The starting design was a 64-residue minibinder that laid two helices against its target, a DNA-binding response regulator of the NtrC family from Alphaproteobacteria.

Target sequence: MIAIKGSCWMETSTIPFALVVDDDPIILMDACDILENVGFRCHSADDGDAAKEMLPGHADGITLLFSDVEMPGDTNGFALAHHVSTHWPWIEIVIASGNVKPAPGDMPEKATFIGKPFSAALVHEHLREKMPEGKKPEPLRKAV

Starting binder: PDREIELLQQIFAAWDEIKALRRQGSSGGIRRRVRELEALRVRLYIELLAYRAEMARRAARAAQ

Predicted starting complex, target first:
Amino acid sequence: MIAIKGSCWMETSTIPFALVVDDDPIILMDACDILENVGFRCHSADDGDAAKEMLPGHADGITLLFSDVEMPGDTNGFALAHHVSTHWPWIEIVIASGNVKPAPGDMPEKATFIGKPFSAALVHEHLREKMPEGKKPEPLRKAV
Amino acid sequence: PDREIELLQQIFAAWDEIKALRRQGSSGGIRRRVRELEALRVRLYIELLAYRAEMARRAARAAQ
């Protein structure tokens, strides 16, 4: 039982989950740490196939997919992004890569791209600018 | 900020090298180089976490 007082947590955002997908275990942990510091809770997957398997059971709480492009298996990050946009269109999609730049049609129209390497500040700024206010955790919604 | 990006660049570059080596095979020389790169990446990540912790401590002191 939670005493609800004063914060806009309950009125302006649900505490959201992000799904982080990256085959690099260090960057996966680091991206999760960055997103948790800005107010997300995290699910993680080490490739696109694993992400596709977990999504049906967890999607209701997820507002952000943060995914690498180049991953082993049958589902790279572009394919994952299209799959998610089709099945769970409320999930905002950010694609991160340093080795592959998107061409027209590579990503869903509403997805955005961030370059690797990404610092905590770069991710924070990108999400503040690109995510709808209702899908942001409270720290990202700071007044300008 | 420059230090954080510098560490991240090295972490990412080492990962790209690991992936390239693994595509070449799994000879003893390749496995040894991959192990060296993994050790480097762990050390760099520890430095990154320490750097961020120090910056957070400095920010907290400045706010007092």

On the binder's first helix, Glu4 lay against target Ser119 and hydrogen-bonded to the backbone of Ala120. Gln9 met target Pro117, Phe12 covered Ile27, Lys116 and Pro117, Trp15 rested on Asp23, Asp24 and Pro25, and Asp16 hydrogen-bonded to Asn99. On the second helix, Arg41 formed a salt bridge with target Asp24 and leaned on Ile26, Tyr45 spanned Ile26, Met29 and Asp30, and Arg52 paired with Asp30.

All structures and outcomes here were computed, and none was confirmed by experiment. Each trial mutated the incumbent, the best design up to that point, and was compared with it.

The first trial put glycine in place of Arg41, and the predicted effect was inconsequential. The salt bridge to target Asp24 vanished, leaving only a glancing contact with Ile26, and binder Phe12 lost Ile27 and Pro117. Binder Lys19 gained a salt bridge to target Asp23, which may have compensated. The incumbent stayed.

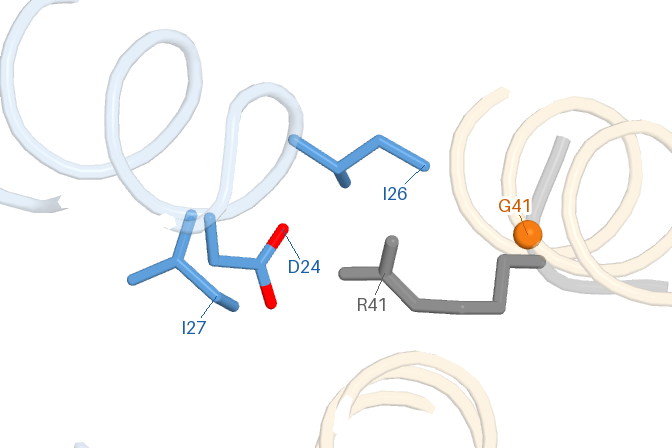
Glycine in place of Arg41 near target Asp24, Ile26 and Ile27, with the old side chain gray, the new one orange and target residues blue. Each close-up shows one of several predicted models, with close polar atoms joined by dashes; a bond that most other predictions lack is treated as absent in the text.

Histidine in place of Arg41, with phenylalanine in place of Leu49, made the binder less potent in the prediction. Arginine had paired with target Asp24, while leucine had only grazed Asp33. The variant could not be placed reliably, so its contacts were unknown and neither mutation could be singled out.

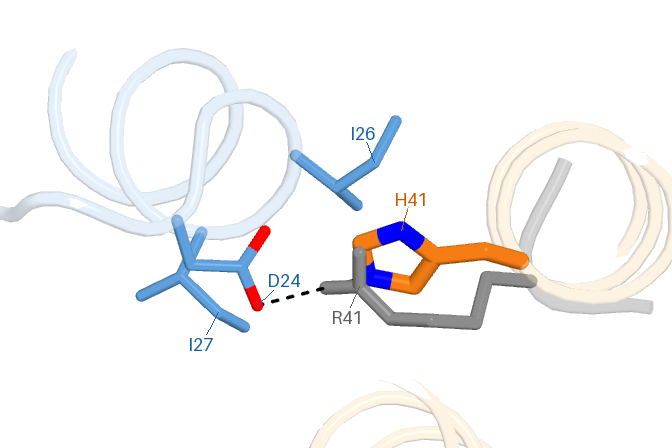
Histidine in place of Arg41, with target Asp24, Ile26 and Ile27.

With leucine in place of Arg41 and glutamine in place of Arg52, the interface was predicted to bind far worse. No dependable pose emerged. Neither new side chain was charged, so the salt bridges to target Asp24 and Asp30 were removed together, plausibly too much to lose on this acidic surface.

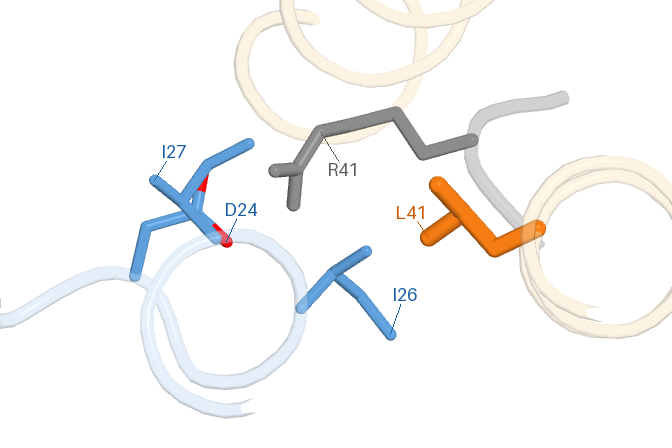
Leucine in place of Arg41, with target Asp24, Ile26 and Ile27.

The variant with tyrosine in place of Glu4, modelled with the target, seemed a far weaker binder. Its position was uncertain. Glutamate had fitted against target Ser119 and bonded to the Ala120 backbone, an arrangement a bulky ring probably could not reproduce.

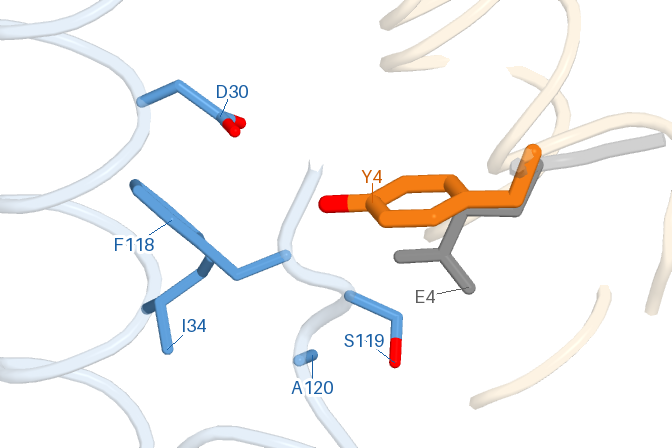
Tyrosine in place of Glu4, with target Asp30, Ile34, Phe118, Ser119 and Ala120.

Leucine in place of Ile5 left the binder predicted to stick about as tightly as before. Isoleucine had brushed target Ser119, whereas leucine settled against Pro117. The new nonpolar contact brought no evident advantage, and the mutation was not kept.

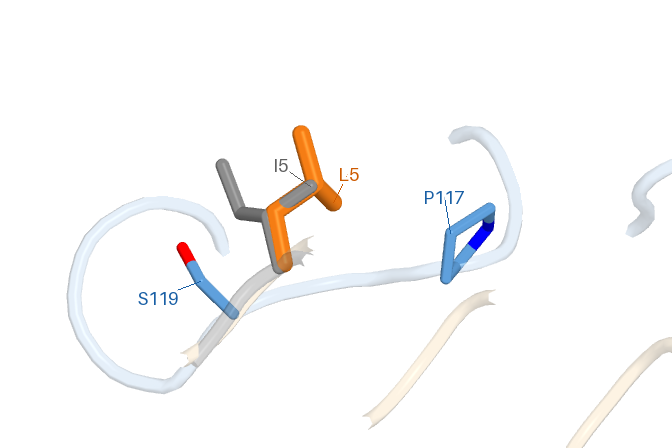
Leucine in place of Ile5, with target Pro117 and Ser119.

For tyrosine in place of Leu49, the computed verdict was detrimental. Leucine had made only marginal contact with target Asp33, and the variant had no trustworthy pose to explain the loss. Both aromatic rings tried here had now appeared in poorer designs, perhaps for lack of room.

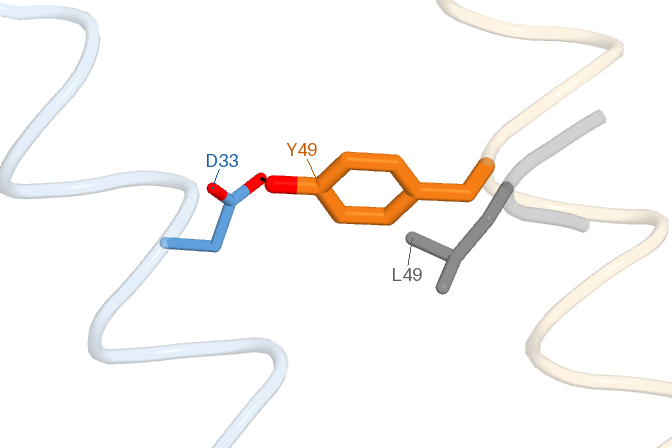
Tyrosine in place of Leu49, beside target Asp33.

Isoleucine in place of Glu4 lowered the binder's predicted potency. The docking was unresolved, but a hydrocarbon side chain could not have taken over glutamate's hydrogen bonding to the backbone of target Ala120.

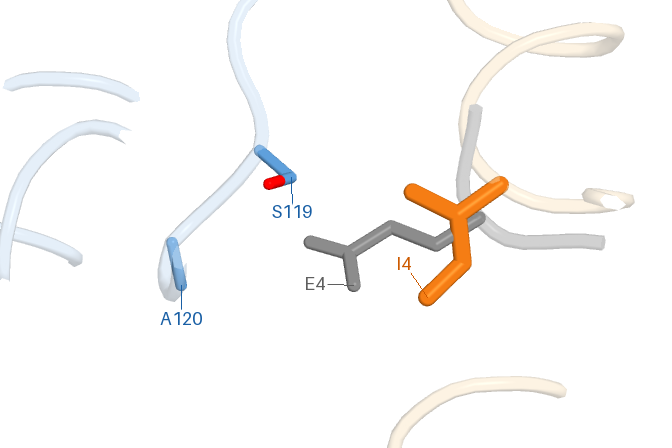
Isoleucine in place of Glu4, with target Ser119 and Ala120.

With lysine in place of Glu4, the modelled interface bound far worse. Again there was no reliable placement. Lysine has the length to reach target Ser119 and Ala120, but its amine donates hydrogen bonds, and the Ala120 backbone presumably wanted an acceptor.

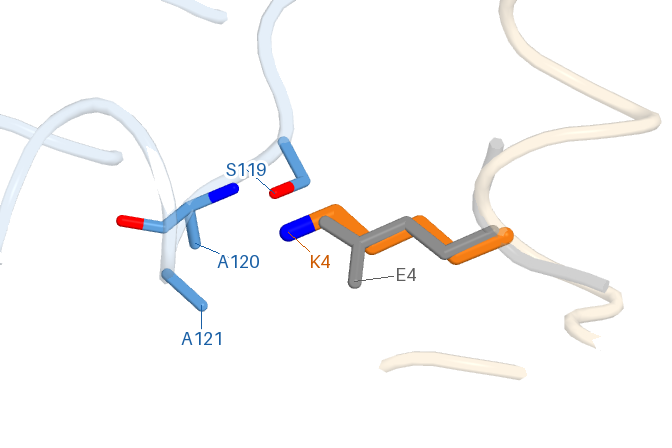
Lysine in place of Glu4, laid onto the earlier design's pose, with target Ser119, Ala120 and Ala121.

The variant with aspartate in place of Glu4 appeared a weaker binder in the modelled complex. It kept the charge but only skimmed target Ser119 and lost the hydrogen bond to Ala120. Being one methylene shorter apparently mattered, suggesting that this position needed reach as well as a carboxylate.

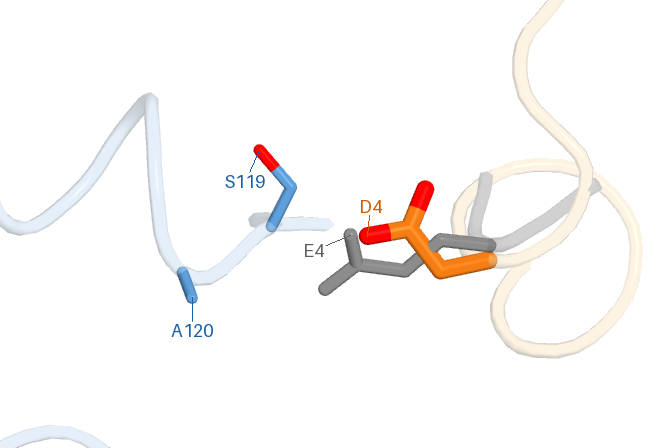
Aspartate in place of Glu4, with target Ser119 and Ala120.

Serine in place of Asp2 was predicted to make the binder stick more tightly. Neither residue held a steady target contact from this loop. Elsewhere, binder Arg52 gained contact with target Ile34 and binder Gln9 lost Pro117, shifts that did not clearly explain the gain. The Ser2 design became the incumbent.

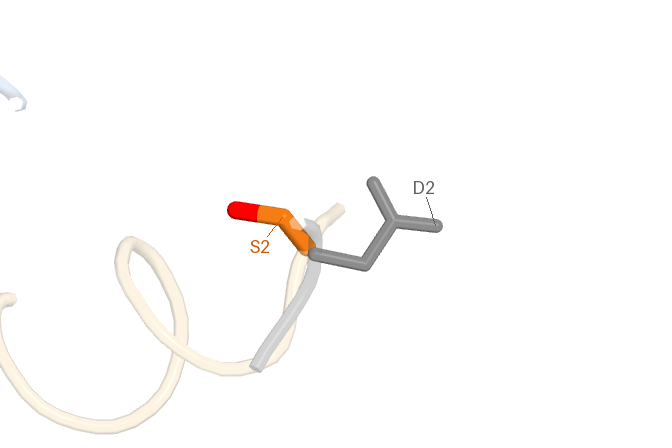
Serine in place of Asp2, with no target residue near enough to draw.

Serine in place of Phe12, with proline in place of Ala62, was computed to be strongly beneficial. Phenylalanine's contacts with target Ile27, Lys116 and Pro117 shrank to a light touch on Ile27, while loop position 62 remained without a steady contact. Binder Lys19 gained a salt bridge to target Asp23. Removing the ring may have let the helix seat better, but the mutations were not separated, and that bridge had appeared in the first trial without a net gain. Both mutations entered the incumbent.

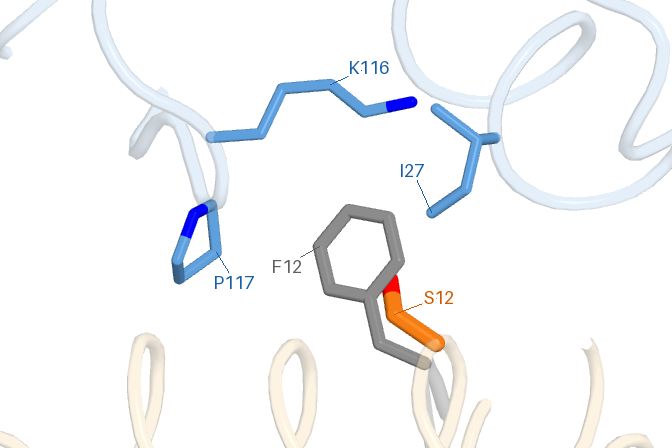
Serine in place of Phe12, with target Ile27, Lys116 and Pro117.

Serine in place of Trp15 and lysine in place of Arg41 rendered the binder far less potent in the prediction. Lysine preserved arginine's contacts with target Asp24 and Ile26. Tryptophan had covered Asp23, Asp24 and Pro25 and hydrogen-bonded to Asp23, whereas serine offered only a hydrogen bond to Asp24. Losing the broad indole was the likelier cause, though it was not tested alone.

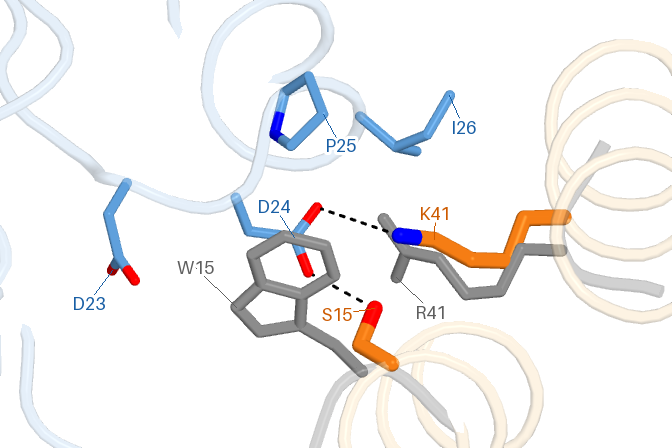
Serine in place of Trp15 and lysine in place of Arg41, with target Asp23, Asp24, Pro25 and Ile26.

With arginine in place of Ala53 and leucine in place of Arg61, predicted binding was little different. Neither position engaged the target steadily before or after, so the changes in charge presumably had no partner to act on. Neither was carried forward.

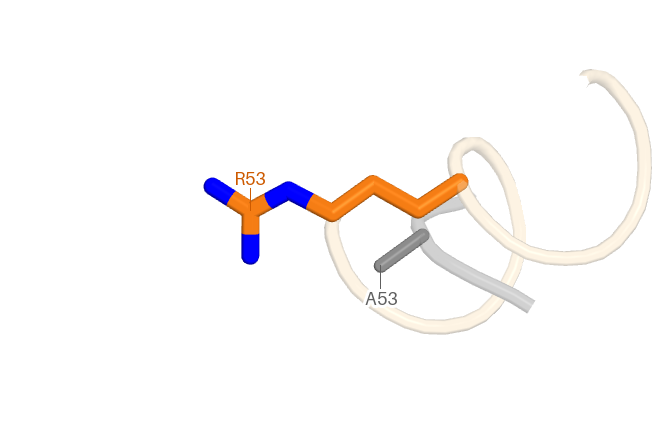
Arginine in place of Ala53, with no target residue near enough to draw.

The variant with glutamate in place of Arg41 and isoleucine in place of Tyr45 was modelled as a far weaker binder. It found no convincing pose. An acid where arginine had paired with target Asp24 could have been repelled, and isoleucine may have been too small to span Ile26, Met29 and Asp30 as tyrosine had.

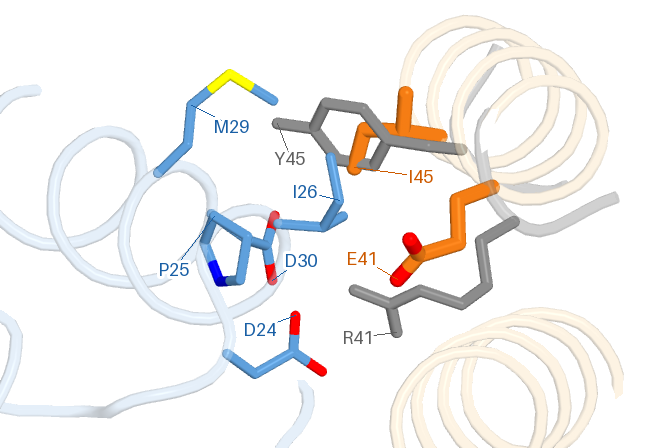
Isoleucine in place of Tyr45 and glutamate in place of Arg41, with target Asp24, Pro25, Ile26, Met29 and Asp30.

Isoleucine in place of Leu8, with leucine in place of Tyr45, was expected to make the binder stick much less tightly. Position 8 still met target Pro117, and Leu45 kept Ile26 and Met29 but no longer reached Asp30. That pointed toward the missing tyrosine, although altered branching at position 8 could also have contributed.

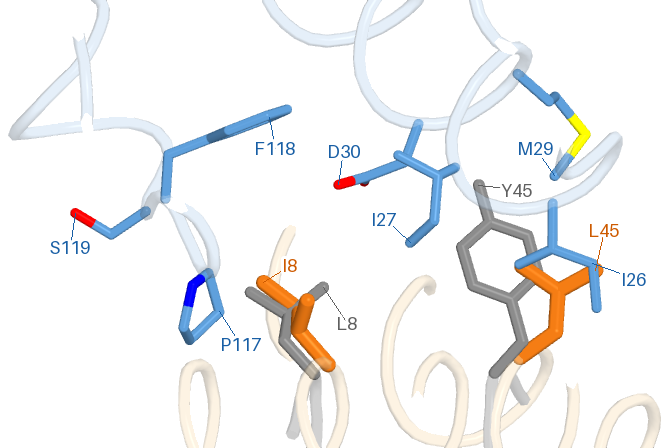
Isoleucine in place of Leu8 and leucine in place of Tyr45, with target Ile26, Ile27, Met29, Asp30, Pro117, Phe118 and Ser119.

Valine in place of Leu8 and isoleucine in place of Arg41 drew a strongly detrimental prediction. The binding mode was left uncertain. Valine offered less reach toward target Pro117, isoleucine could not pair with Asp24, and both are beta-branched residues that suit helices less well. Any of these might have counted.

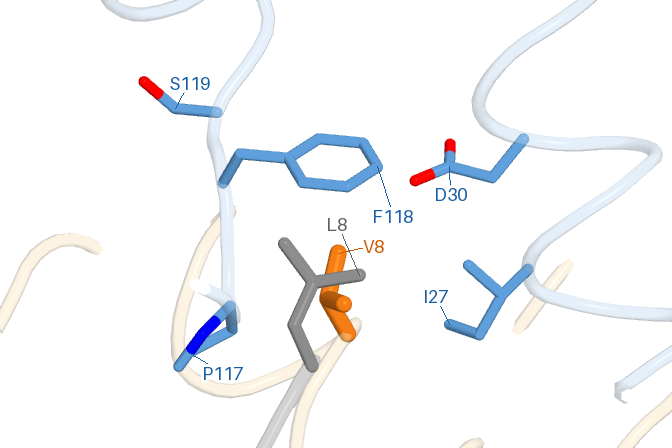
Valine in place of Leu8, with target Ile27, Asp30, Pro117, Phe118 and Ser119.

Leucine in place of Glu4, with alanine in place of Ser12, left the binder with far lower predicted potency. Leucine held on to neither target Ser119 nor Ala120, while position 12 merely traded a faint contact with Ile27 for one with Asp24. The earlier single mutations made the loss of Glu4 the stronger suspect.

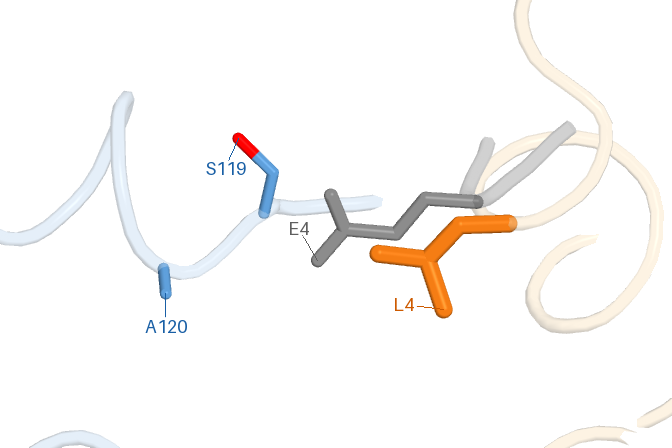
Leucine in place of Glu4, with target Ser119 and Ala120.

With glutamate in place of Asp16, the interface was computed to bind much as before. Asp16 no longer had a steady target contact in this incumbent, and the longer acid found none either. Binder Tyr45 gained a hydrogen bond to target Asp30 without evident benefit, and the incumbent stood.

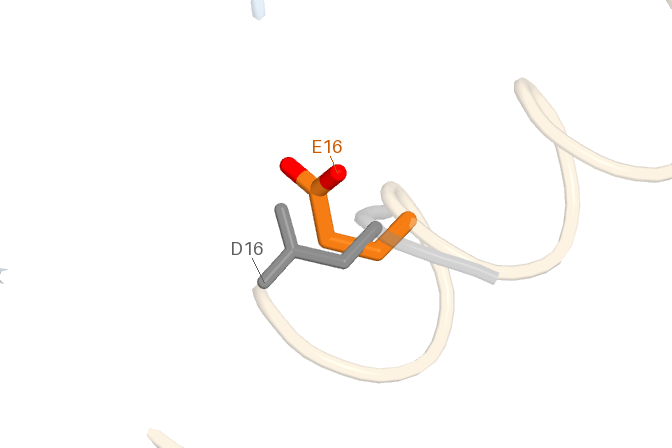
Glutamate in place of Asp16, with no target residue near enough to draw.

The variant with leucine in place of Ile11 and methionine in place of Tyr45 seemed, as modelled, a far weaker binder. Position 11 still met target Ile26, and methionine reached Ile26, Met29 and Asp30 just as tyrosine had. The contacts therefore did not explain the drop, though a flexible chain may have been a poor substitute for a rigid ring.

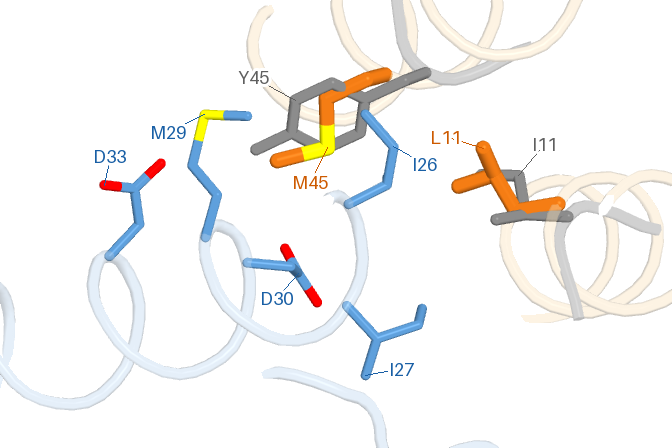
Methionine in place of Tyr45 and leucine in place of Ile11, with target Ile26, Ile27, Met29, Asp30 and Asp33.

The best design overall carried serine in place of Asp2, serine in place of Phe12 and proline in place of Ala62. It was predicted to bind far better than the start, with a confidently modelled interface.

Final binder: PSREIELLQQISAAWDEIKALRRQGSSGGIRRRVRELEALRVRLYIELLAYRAEMARRAARPAQ

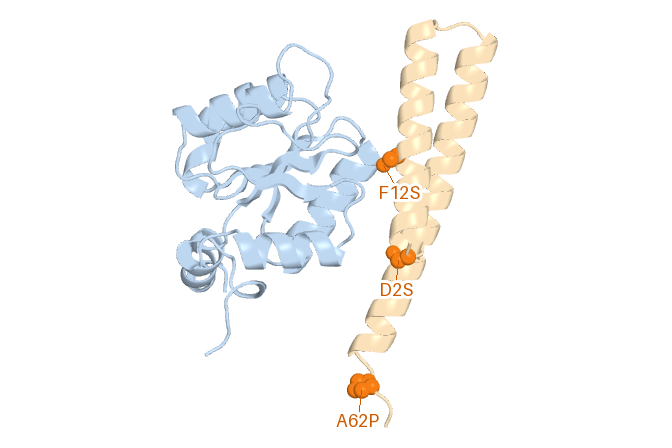
The whole final complex, with the target pale blue, the binder pale orange and the side chains that differ from the start as orange spheres.

For this target, the predictions favored glutamate at binder position 4, long enough to bond to the backbone of target Ala120; shorter, nonpolar, aromatic and positive replacements all fared worse. Binder Ile5, Leu8 and Gln9 covered target Pro117, and Ile11 met Ile26. Position 5 tolerated leucine, while changes at 8 and 11 appeared only in poorer double mutants.

The predictions also favored a broad tryptophan at 15 over target Asp23 to Pro25, and tyrosine at 45 across Ile26, Met29 and Asp30, although neither was mutated alone. Around them, binder Lys19, Arg41 and Arg52 supplied positive partners for target Asp23, Asp24 and Asp30. Arg41 could give way to glycine in the starting design, but every double mutant that replaced it did worse.

The changes to avoid, on these predictions, were replacing Glu4, shrinking Trp15 or Tyr45, removing both interface arginines and putting an aromatic ring at 49. The favored design had serine at 2, and a small serine at 12 together with proline at 62, so filling every position with a large contacting side chain did not appear to be what this surface wanted.